The nanobody studied here covers a largely helical surface of an archaeal acylphosphatase, where alanines and leucines lie among charged side chains. All structures and binding effects below are computed, with none measured.

Target sequence: MQIRAIAIVHGKVQGVGFRAATRALALDLGVKGYVENLSDGTVRVVAEAEEDIMENFLKCIEARELFGKNIVSKMDVTRENATGEFNDFSILR

Starting nanobody: QVQLVESGGGLVQAGGSLRLSCAASGSTFSSLPIGWYRQAPGKQRDFLAVIFRKGLELYADSVKGRFTISRDNAKNTAYLQMNSLKVEDTAVYYCAAIDLTPPLKTYWGQGTQVTVSS

In silico complex, binder last:
């Protein structure tokens, strides 16, 4: 079942390659949506995928192994029904 | 299951170069992101670089421009080319393969020592 997740990602997540890593992970896993920096220093990730793939994707963007340390301090995730509107995974800003 | 063995470490003078290799045995090397990490004495393990299945490369700021990650899927091997080495690059270097399918698994090598002398 396709779901949508909206994650607000907190931490030292701007200016460190986080958006590029998120897009690379999304492309590898087949996740569609976008990632963008917000003016308050957080990053918004909007993603659509099957539920199991979504769980893996969210764990991967927090994954300490990619960065060797915790750059993500928390994620606030809201889940919704997918709309199917995305065809790729983009970096908006 | 994936098993990883690092090689190519050693003693090098500052300003010099080394190429580390990460040889994989077992299953599907070409389908996994491969990363390089290091741990200096008394410090936490640091991320250096990762190369994704489709070829995107990411680097830590501390090594960008000096280190280059690559992979050769025909040889089941990833590489870290390290140029312009500094004394602070002295560490044990590890490679890791990351299986992104459920459940998430990370396979670590045992490490290779790099020592940079002034």
């Amino acid at each position: 079942m396709q779901i949508r997740a909206i994650a607000i990602v907190h931490g030292k997540v701007q200016g460190v390659g986080f958006r590029a890593a998120t897009r690379a992970l999304a492309l590898d896993l087949g996740v569609k949506g976008y990632v963008e920096n917000l003016s308050d220093g957080t990053v918004r990730v909007v993603a659509e995928a099957e539920e199991d793939i979504m769980e893996n994707f969210l764990k991967c963007i927090e994954a300490r192994e990619l960065f060797g340390k915790n750059i993500v301090s928390k994620m606030d995730v809201t889940r919704e029904n997918a709309t199917g509107e995305f065809n790729d995974f983009s970096i908006l800003r | 299951q994936v098993q990883l063995v690092e090689s190519g470490g050693g003693l090098v003078q500052a300003g010099g170069s080394l190429r580390l290799s990460c040889a994989a045995s077992g299953s599907t090397f070409s389908s996994l992101p491969i990363g390089w990490y290091r741990q200096a004495p008394g410090k936490q393990r640091d991320f250096l670089a990762v190369i994704f299945r489709k070829g995107l490369e990411l680097y830590a700021d501390s090594v960008k421009g000096r280190f280059t990650i690559s992979r050769d899927n025909a040889k089941n091997t990833a590489y870290l080319q390290m140029n312009s080495l500094k004394v602070e690059d002295t560490a044990v270097y590890y490679c890791a393969a990351i299986d992104l399918t459920p459940p998430l698994k990370t396979y670590w090598g045992q490490g290779t020592q790099v020592t940079v002398s002034s």

Numbering runs sequentially along each chain, without an antibody scheme. Every substitution is in the nanobody and is judged against the parent sequence, the best design so far.

## Round 1

Do arginine in place of Leu58 and serine in place of Thr106 weaken or strengthen binding? Neither; predicted binding is steady, and the parent stays. Arg58 keeps leucine's contact with target Ala21 and adds hydrogen bonds to the backbone of target Leu66 and Phe67. Ser106 nearly loses threonine's contact with target Glu65, so gain and loss may cancel.

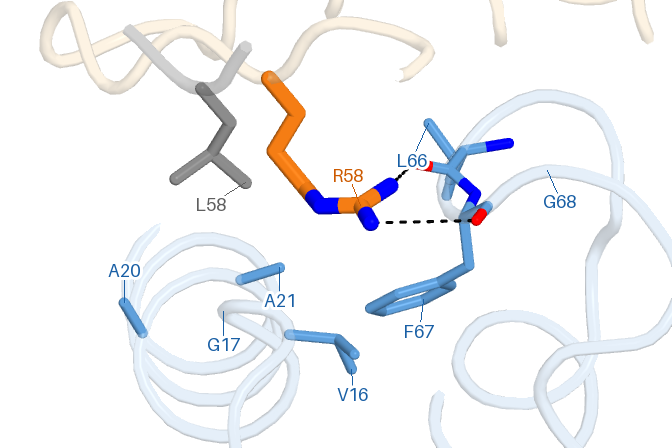
Arginine in place of Leu58 near target Ala21, Leu66 and Phe67, with the old side chain gray, the new orange and the target blue. In every panel, a dashed line is a polar contact in that particular model; the text goes by what most predictions agree on, which may be fewer bonds.

## Round 2

Should we avoid combining alanine in place of Val50, glutamine in place of Phe52 and arginine in place of Leu56? Yes, predicted binding drops sharply, and no reliable pose emerges. In the parent's CDR2, Phe52 lies against target Ala24, Leu25 and Leu66, Leu56 meets Ala24, and Val50 grazes Leu66. Polar replacements probably suit this greasy patch poorly.

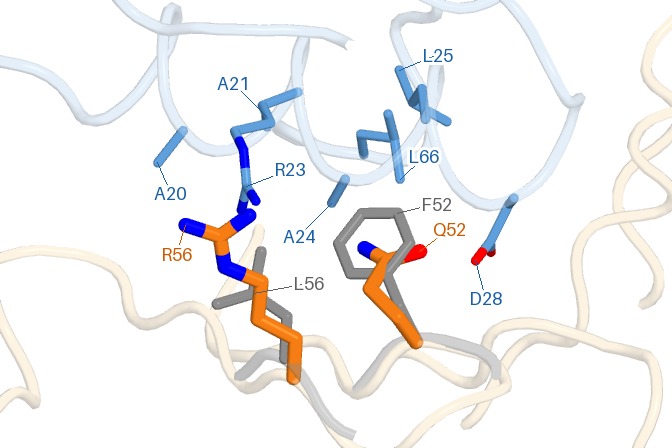
Glutamine in place of Phe52 and arginine in place of Leu56, overlaid on the parent's pose near target Ala24 and Leu25.

## Round 3

Do isoleucine in place of Thr101 and tyrosine in place of Leu104 hold the target more firmly? No, far less firmly in the prediction, which leaves the pose uncertain. In CDR3, Thr101 only brushes target Asn56, while Leu104 rests on target Cys60, where a ring may not fit.

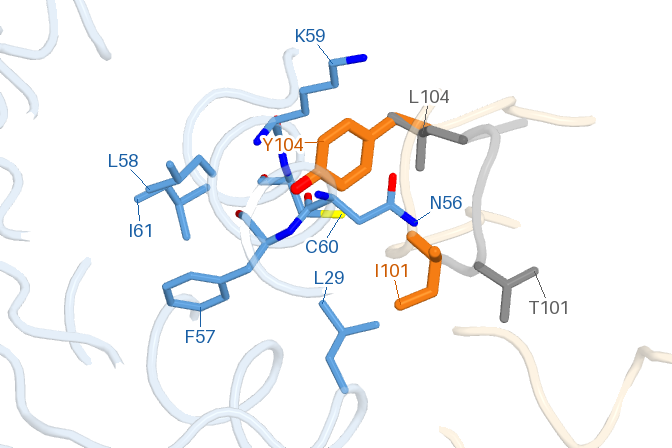
Tyrosine in place of Leu104 and isoleucine in place of Thr101, overlaid on the parent's pose near target Asn56 and Cys60.

## Round 4

How would you classify binding with isoleucine in place of both Pro33 and Arg53, and arginine in place of Lys54? Predicted binding increases, and this becomes the parent sequence. Arg53's hydrogen bond to the backbone of target Asp28 gives way to Ile53 packing against that residue. Arg54 meets target Leu27, which lysine hardly reached, and the backbones of both 53 and 54 bond to Asp28. Position 33, in CDR1, remains peripheral. The closer CDR2 fit may explain the gain, though no substitution is tested alone.

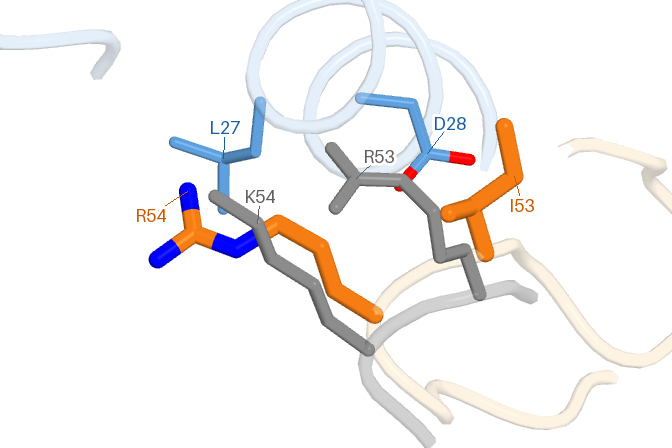
Arginine in place of Lys54 and isoleucine in place of Arg53 beside target Leu27 and Asp28.

## Round 5

Is it true that serine in place of Arg54 and alanine in place of Pro102 leave binding unaffected? No, predicted binding drops. Ser54 keeps the backbone bond to target Asp28 but no longer reaches target Leu27. Ala102 loses proline's contact with target Asn56, and Leu100's backbone bond to Asn56 goes too, suggesting that proline shapes the loop.

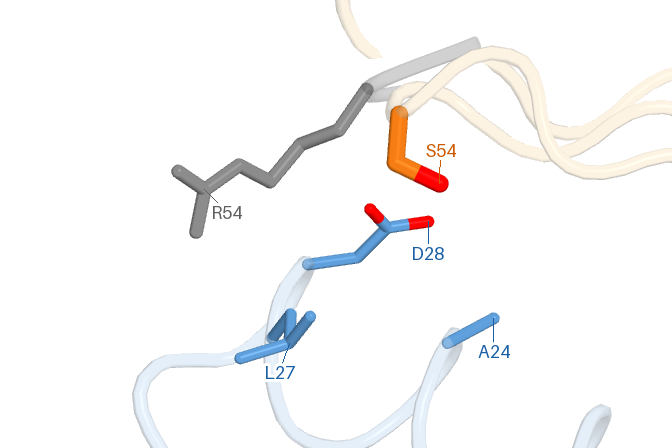
Serine in place of Arg54 near target Leu27 and Asp28.

## Round 6

Do leucine in place of Phe52 and methionine in place of Leu100 weaken or strengthen binding? They are predicted to weaken it. Phenylalanine spans target Ala21, Ala24, Leu25, Asp28 and Leu66; leucine retains only Leu25. Met100 adds target Cys60 to its contacts, apparently too little compensation, and Pro102 leaves target Asn56.

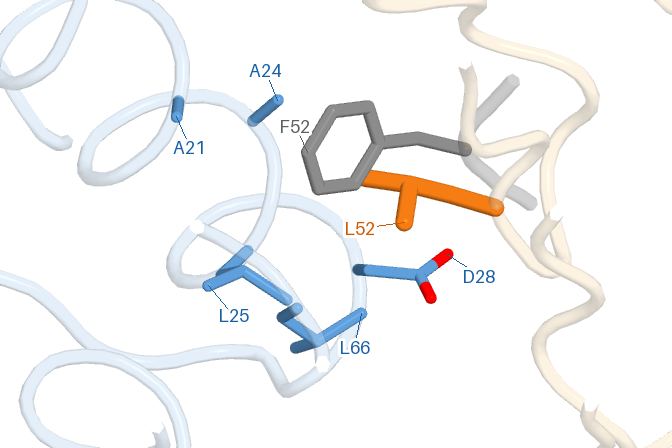
Leucine in place of Phe52 near target Ala24, Leu25 and Leu66.

## Round 7

Should histidine in place of Ile33 with threonine in place of Pro102 be avoided? Yes, modelled binding falls steeply. His33 gains a hydrogen bond to target Asp28, which isoleucine only skimmed. But Thr102 lets go of target Asn56 and Leu100's backbone bond again disappears, supporting a structural role for proline.

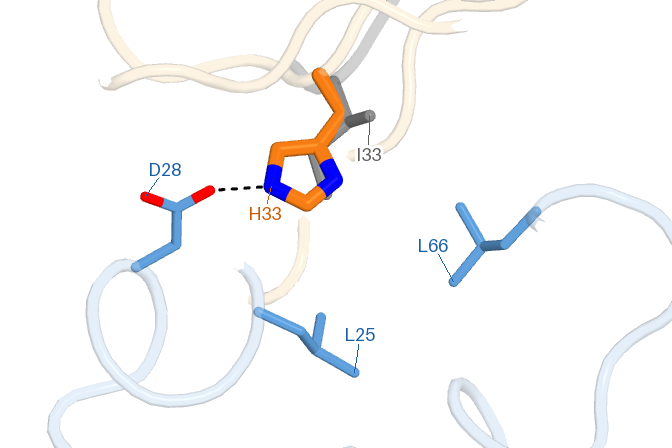
Histidine in place of Ile33 near target Leu25 and Asp28.

## Round 8

Is the target held more firmly with threonine in place of Ile33, leucine in place of Phe52 and methionine in place of Arg54? No, much less firmly by prediction, with no trustworthy pose. Losing the broad ring again is a plausible cause, perhaps compounded by disturbing Arg54's fit against target Leu27.

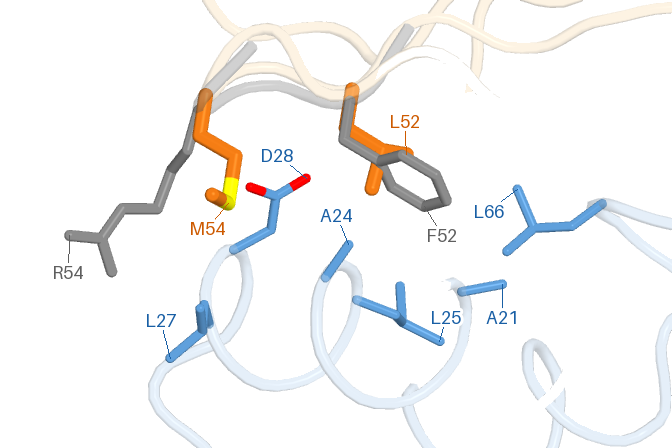
Leucine in place of Phe52 and methionine in place of Arg54 near target Leu25 and Leu27.

## Round 9

Where would you put tryptophan in place of Phe52 with tyrosine in place of Arg54: increased, decreased or unchanged? Predicted binding is greatly decreased, and the pose is unresolved. Two bulkier groups may crowd the target helix carrying Ala24 and Leu27, which the parent's residues already touch.

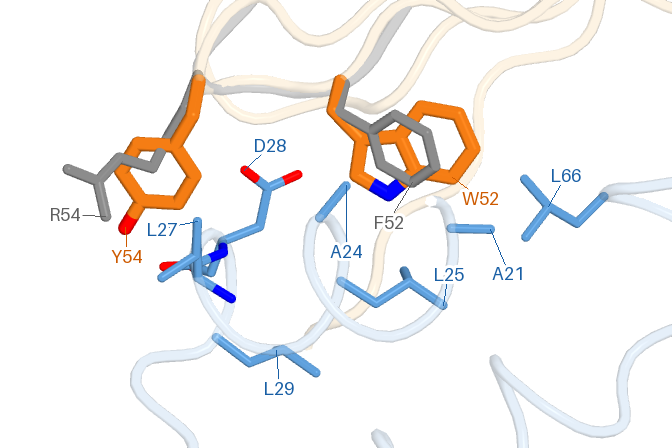
Tryptophan in place of Phe52 and tyrosine in place of Arg54, overlaid on the parent's pose near target Ala24 and Leu27.

## Round 10

Would leucine in place of Ile33 and tryptophan in place of Phe52 leave binding unaffected? No, it is expected to drop heavily. Position 33 stays marginal. Though larger than phenylalanine, Trp52 keeps only target Ala21 and Ala24, and Arg54 loses its backbone bond to target Asp28. Shape seems to matter more than size.

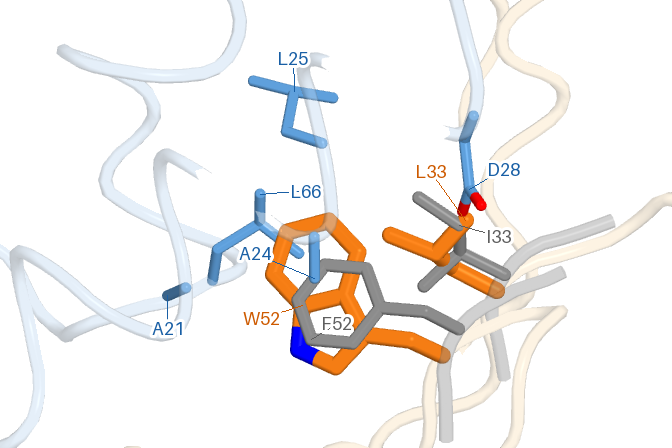
Tryptophan in place of Phe52 and leucine in place of Ile33 near target Ala21, Ala24 and Asp28.

## Round 11

Does binding weaken or strengthen with tryptophan in place of Phe52, asparagine in place of Ile53 and glutamate in place of Leu104? It weakens severely in the model, with no dependable pose. Tryptophan is again suspect, but the other substitutions also remove hydrophobic side chains from target Asp28, Lys59 and Cys60.

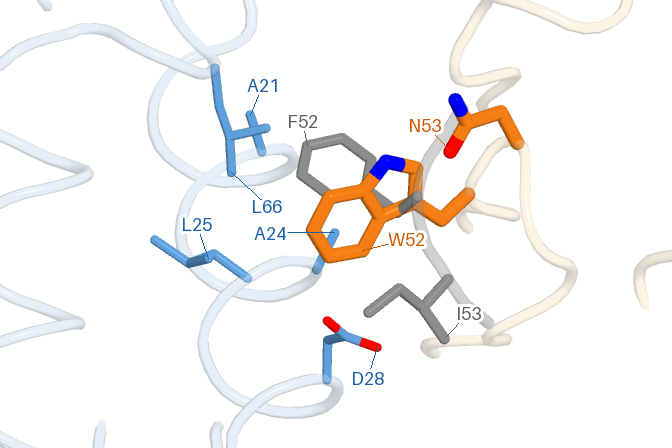
Tryptophan in place of Phe52 and asparagine in place of Ile53 near target Leu25 and Asp28.

## Round 12

Should we avoid asparagine in place of Ile53, histidine in place of Leu100 and phenylalanine in place of Thr106 together? Yes, computed binding drops. His100 gains a hydrogen bond to target Asp28, Arg54 forms a salt bridge with it, and Phe106 reaches target Ala63. Yet positions 53 and 54 both lose their backbone bonds to Asp28, which may be worth more.

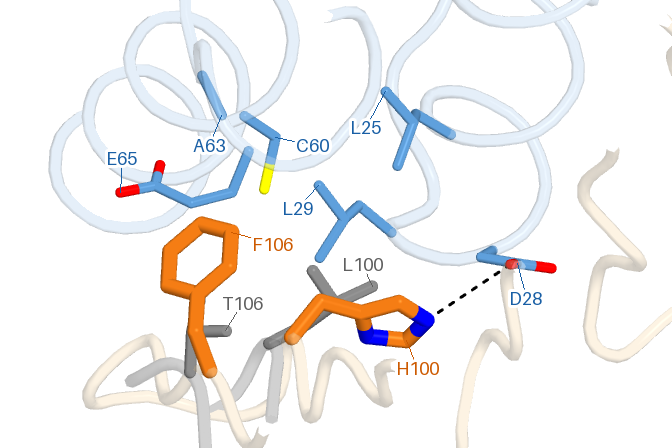
Histidine in place of Leu100 and phenylalanine in place of Thr106 near target Asp28, Ala63 and Glu65.

## Round 13

Do valine in place of Ile33 and threonine in place of Leu100 give a firmer hold? No, the predicted hold is about as firm, and the parent stays. Val33 remains at the edge. Thr100 trades target Leu29 for Cys60 while keeping the backbone bond to target Asn56, so this side chain appears to have some freedom.

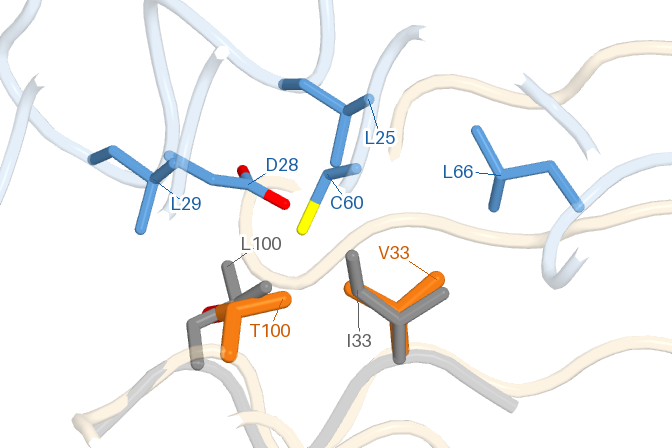
Threonine in place of Leu100 and valine in place of Ile33 near target Asp28, Leu29 and Cys60.

## Round 14

How would you classify tyrosine in place of both Phe52 and Leu100, with leucine in place of Ile53? Predicted binding decreases. Tyr100 adds contacts with target Asp28 and Cys60, but Tyr52 loses target Asp28 and Leu66, and Leu53 lacks isoleucine's backbone bond. Even conservative changes seem to unsettle CDR2.

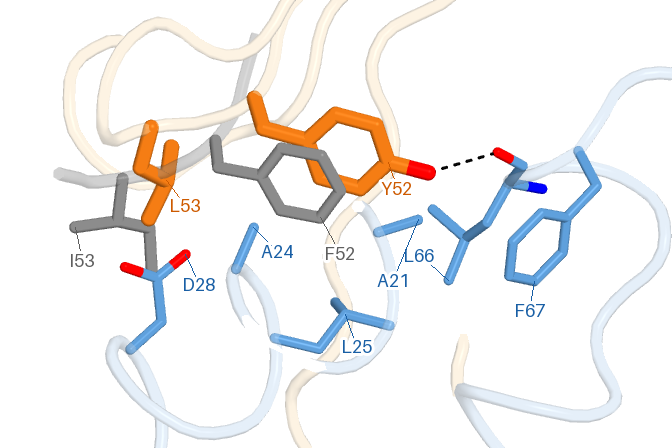
Tyrosine in place of Phe52 and leucine in place of Ile53 near target Asp28 and Leu66.

## Round 15

Is it true that glutamate in place of Leu56 and aspartate in place of Leu58 leave binding unaffected? No, predicted binding rises, giving a new parent sequence. Glu56 still touches target Ala24. Asp58 exchanges packing against target Ala20 and Ala21 for a salt bridge with target Lys69. Nearby, Phe52 shifts from target Leu66 to Phe67, which Ile33 now meets too. The charge pairing plausibly helps, although the two substitutions cannot be separated.

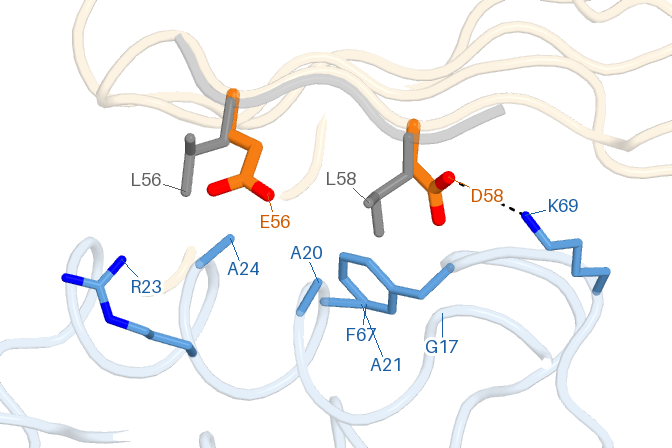
Aspartate in place of Leu58 and glutamate in place of Leu56 near target Ala21, Ala24 and Lys69.

## Round 16

Do leucine in place of Glu56, glutamine in place of Leu100 and serine in place of Pro103 weaken or strengthen binding? They weaken predicted binding drastically, leaving no credible pose. Leu100 had lain against target Asp28 and Leu29, while Pro103 hardly touched target Asn56 but may stiffen CDR3. Leucine at 56 served earlier parents, and the contacts do not single out a cause.

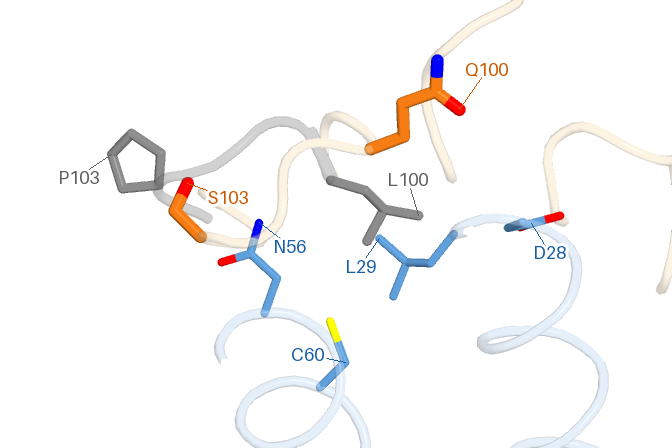
Glutamine in place of Leu100 and serine in place of Pro103, overlaid on the parent's pose near target Leu29 and Asn56.

## What this surface wants

The best design carries the substitutions of rounds 4 and 15. It is predicted to bind far better than the start, with moderate confidence in its interface.

Final nanobody: QVQLVESGGGLVQAGGSLRLSCAASGSTFSSLIIGWYRQAPGKQRDFLAVIFIRGEEDYADSVKGRFTISRDNAKNTAYLQMNSLKVEDTAVYYCAAIDLTPPLKTYWGQGTQVTVSS

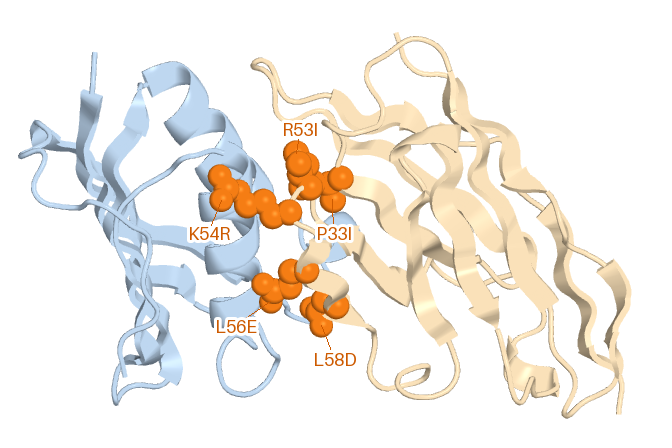
The final complex, with the target pale blue, the nanobody pale orange and side chains differing from the start as orange spheres.

The predictions favor phenylalanine at 52, spread across target Ala21, Ala24, Leu25 and Phe67. They favor Ile53 and Arg54 presenting their backbones to target Asp28, and an acidic pair at 56 and 58, with Asp58 facing target Lys69. In CDR3, they favor Pro102 and Leu104 near target Asn56 and Cys60, with position 100's backbone bonded to Asn56. Framework Tyr37, Phe47 and Trp108 cover target Leu66 through Gly68.

Because substitutions come in groups, the cautions are inferences: avoid replacing Phe52 or the CDR3 prolines, and avoid gaining side-chain contacts at the cost of the backbone bonds to target Asp28 and Asn56.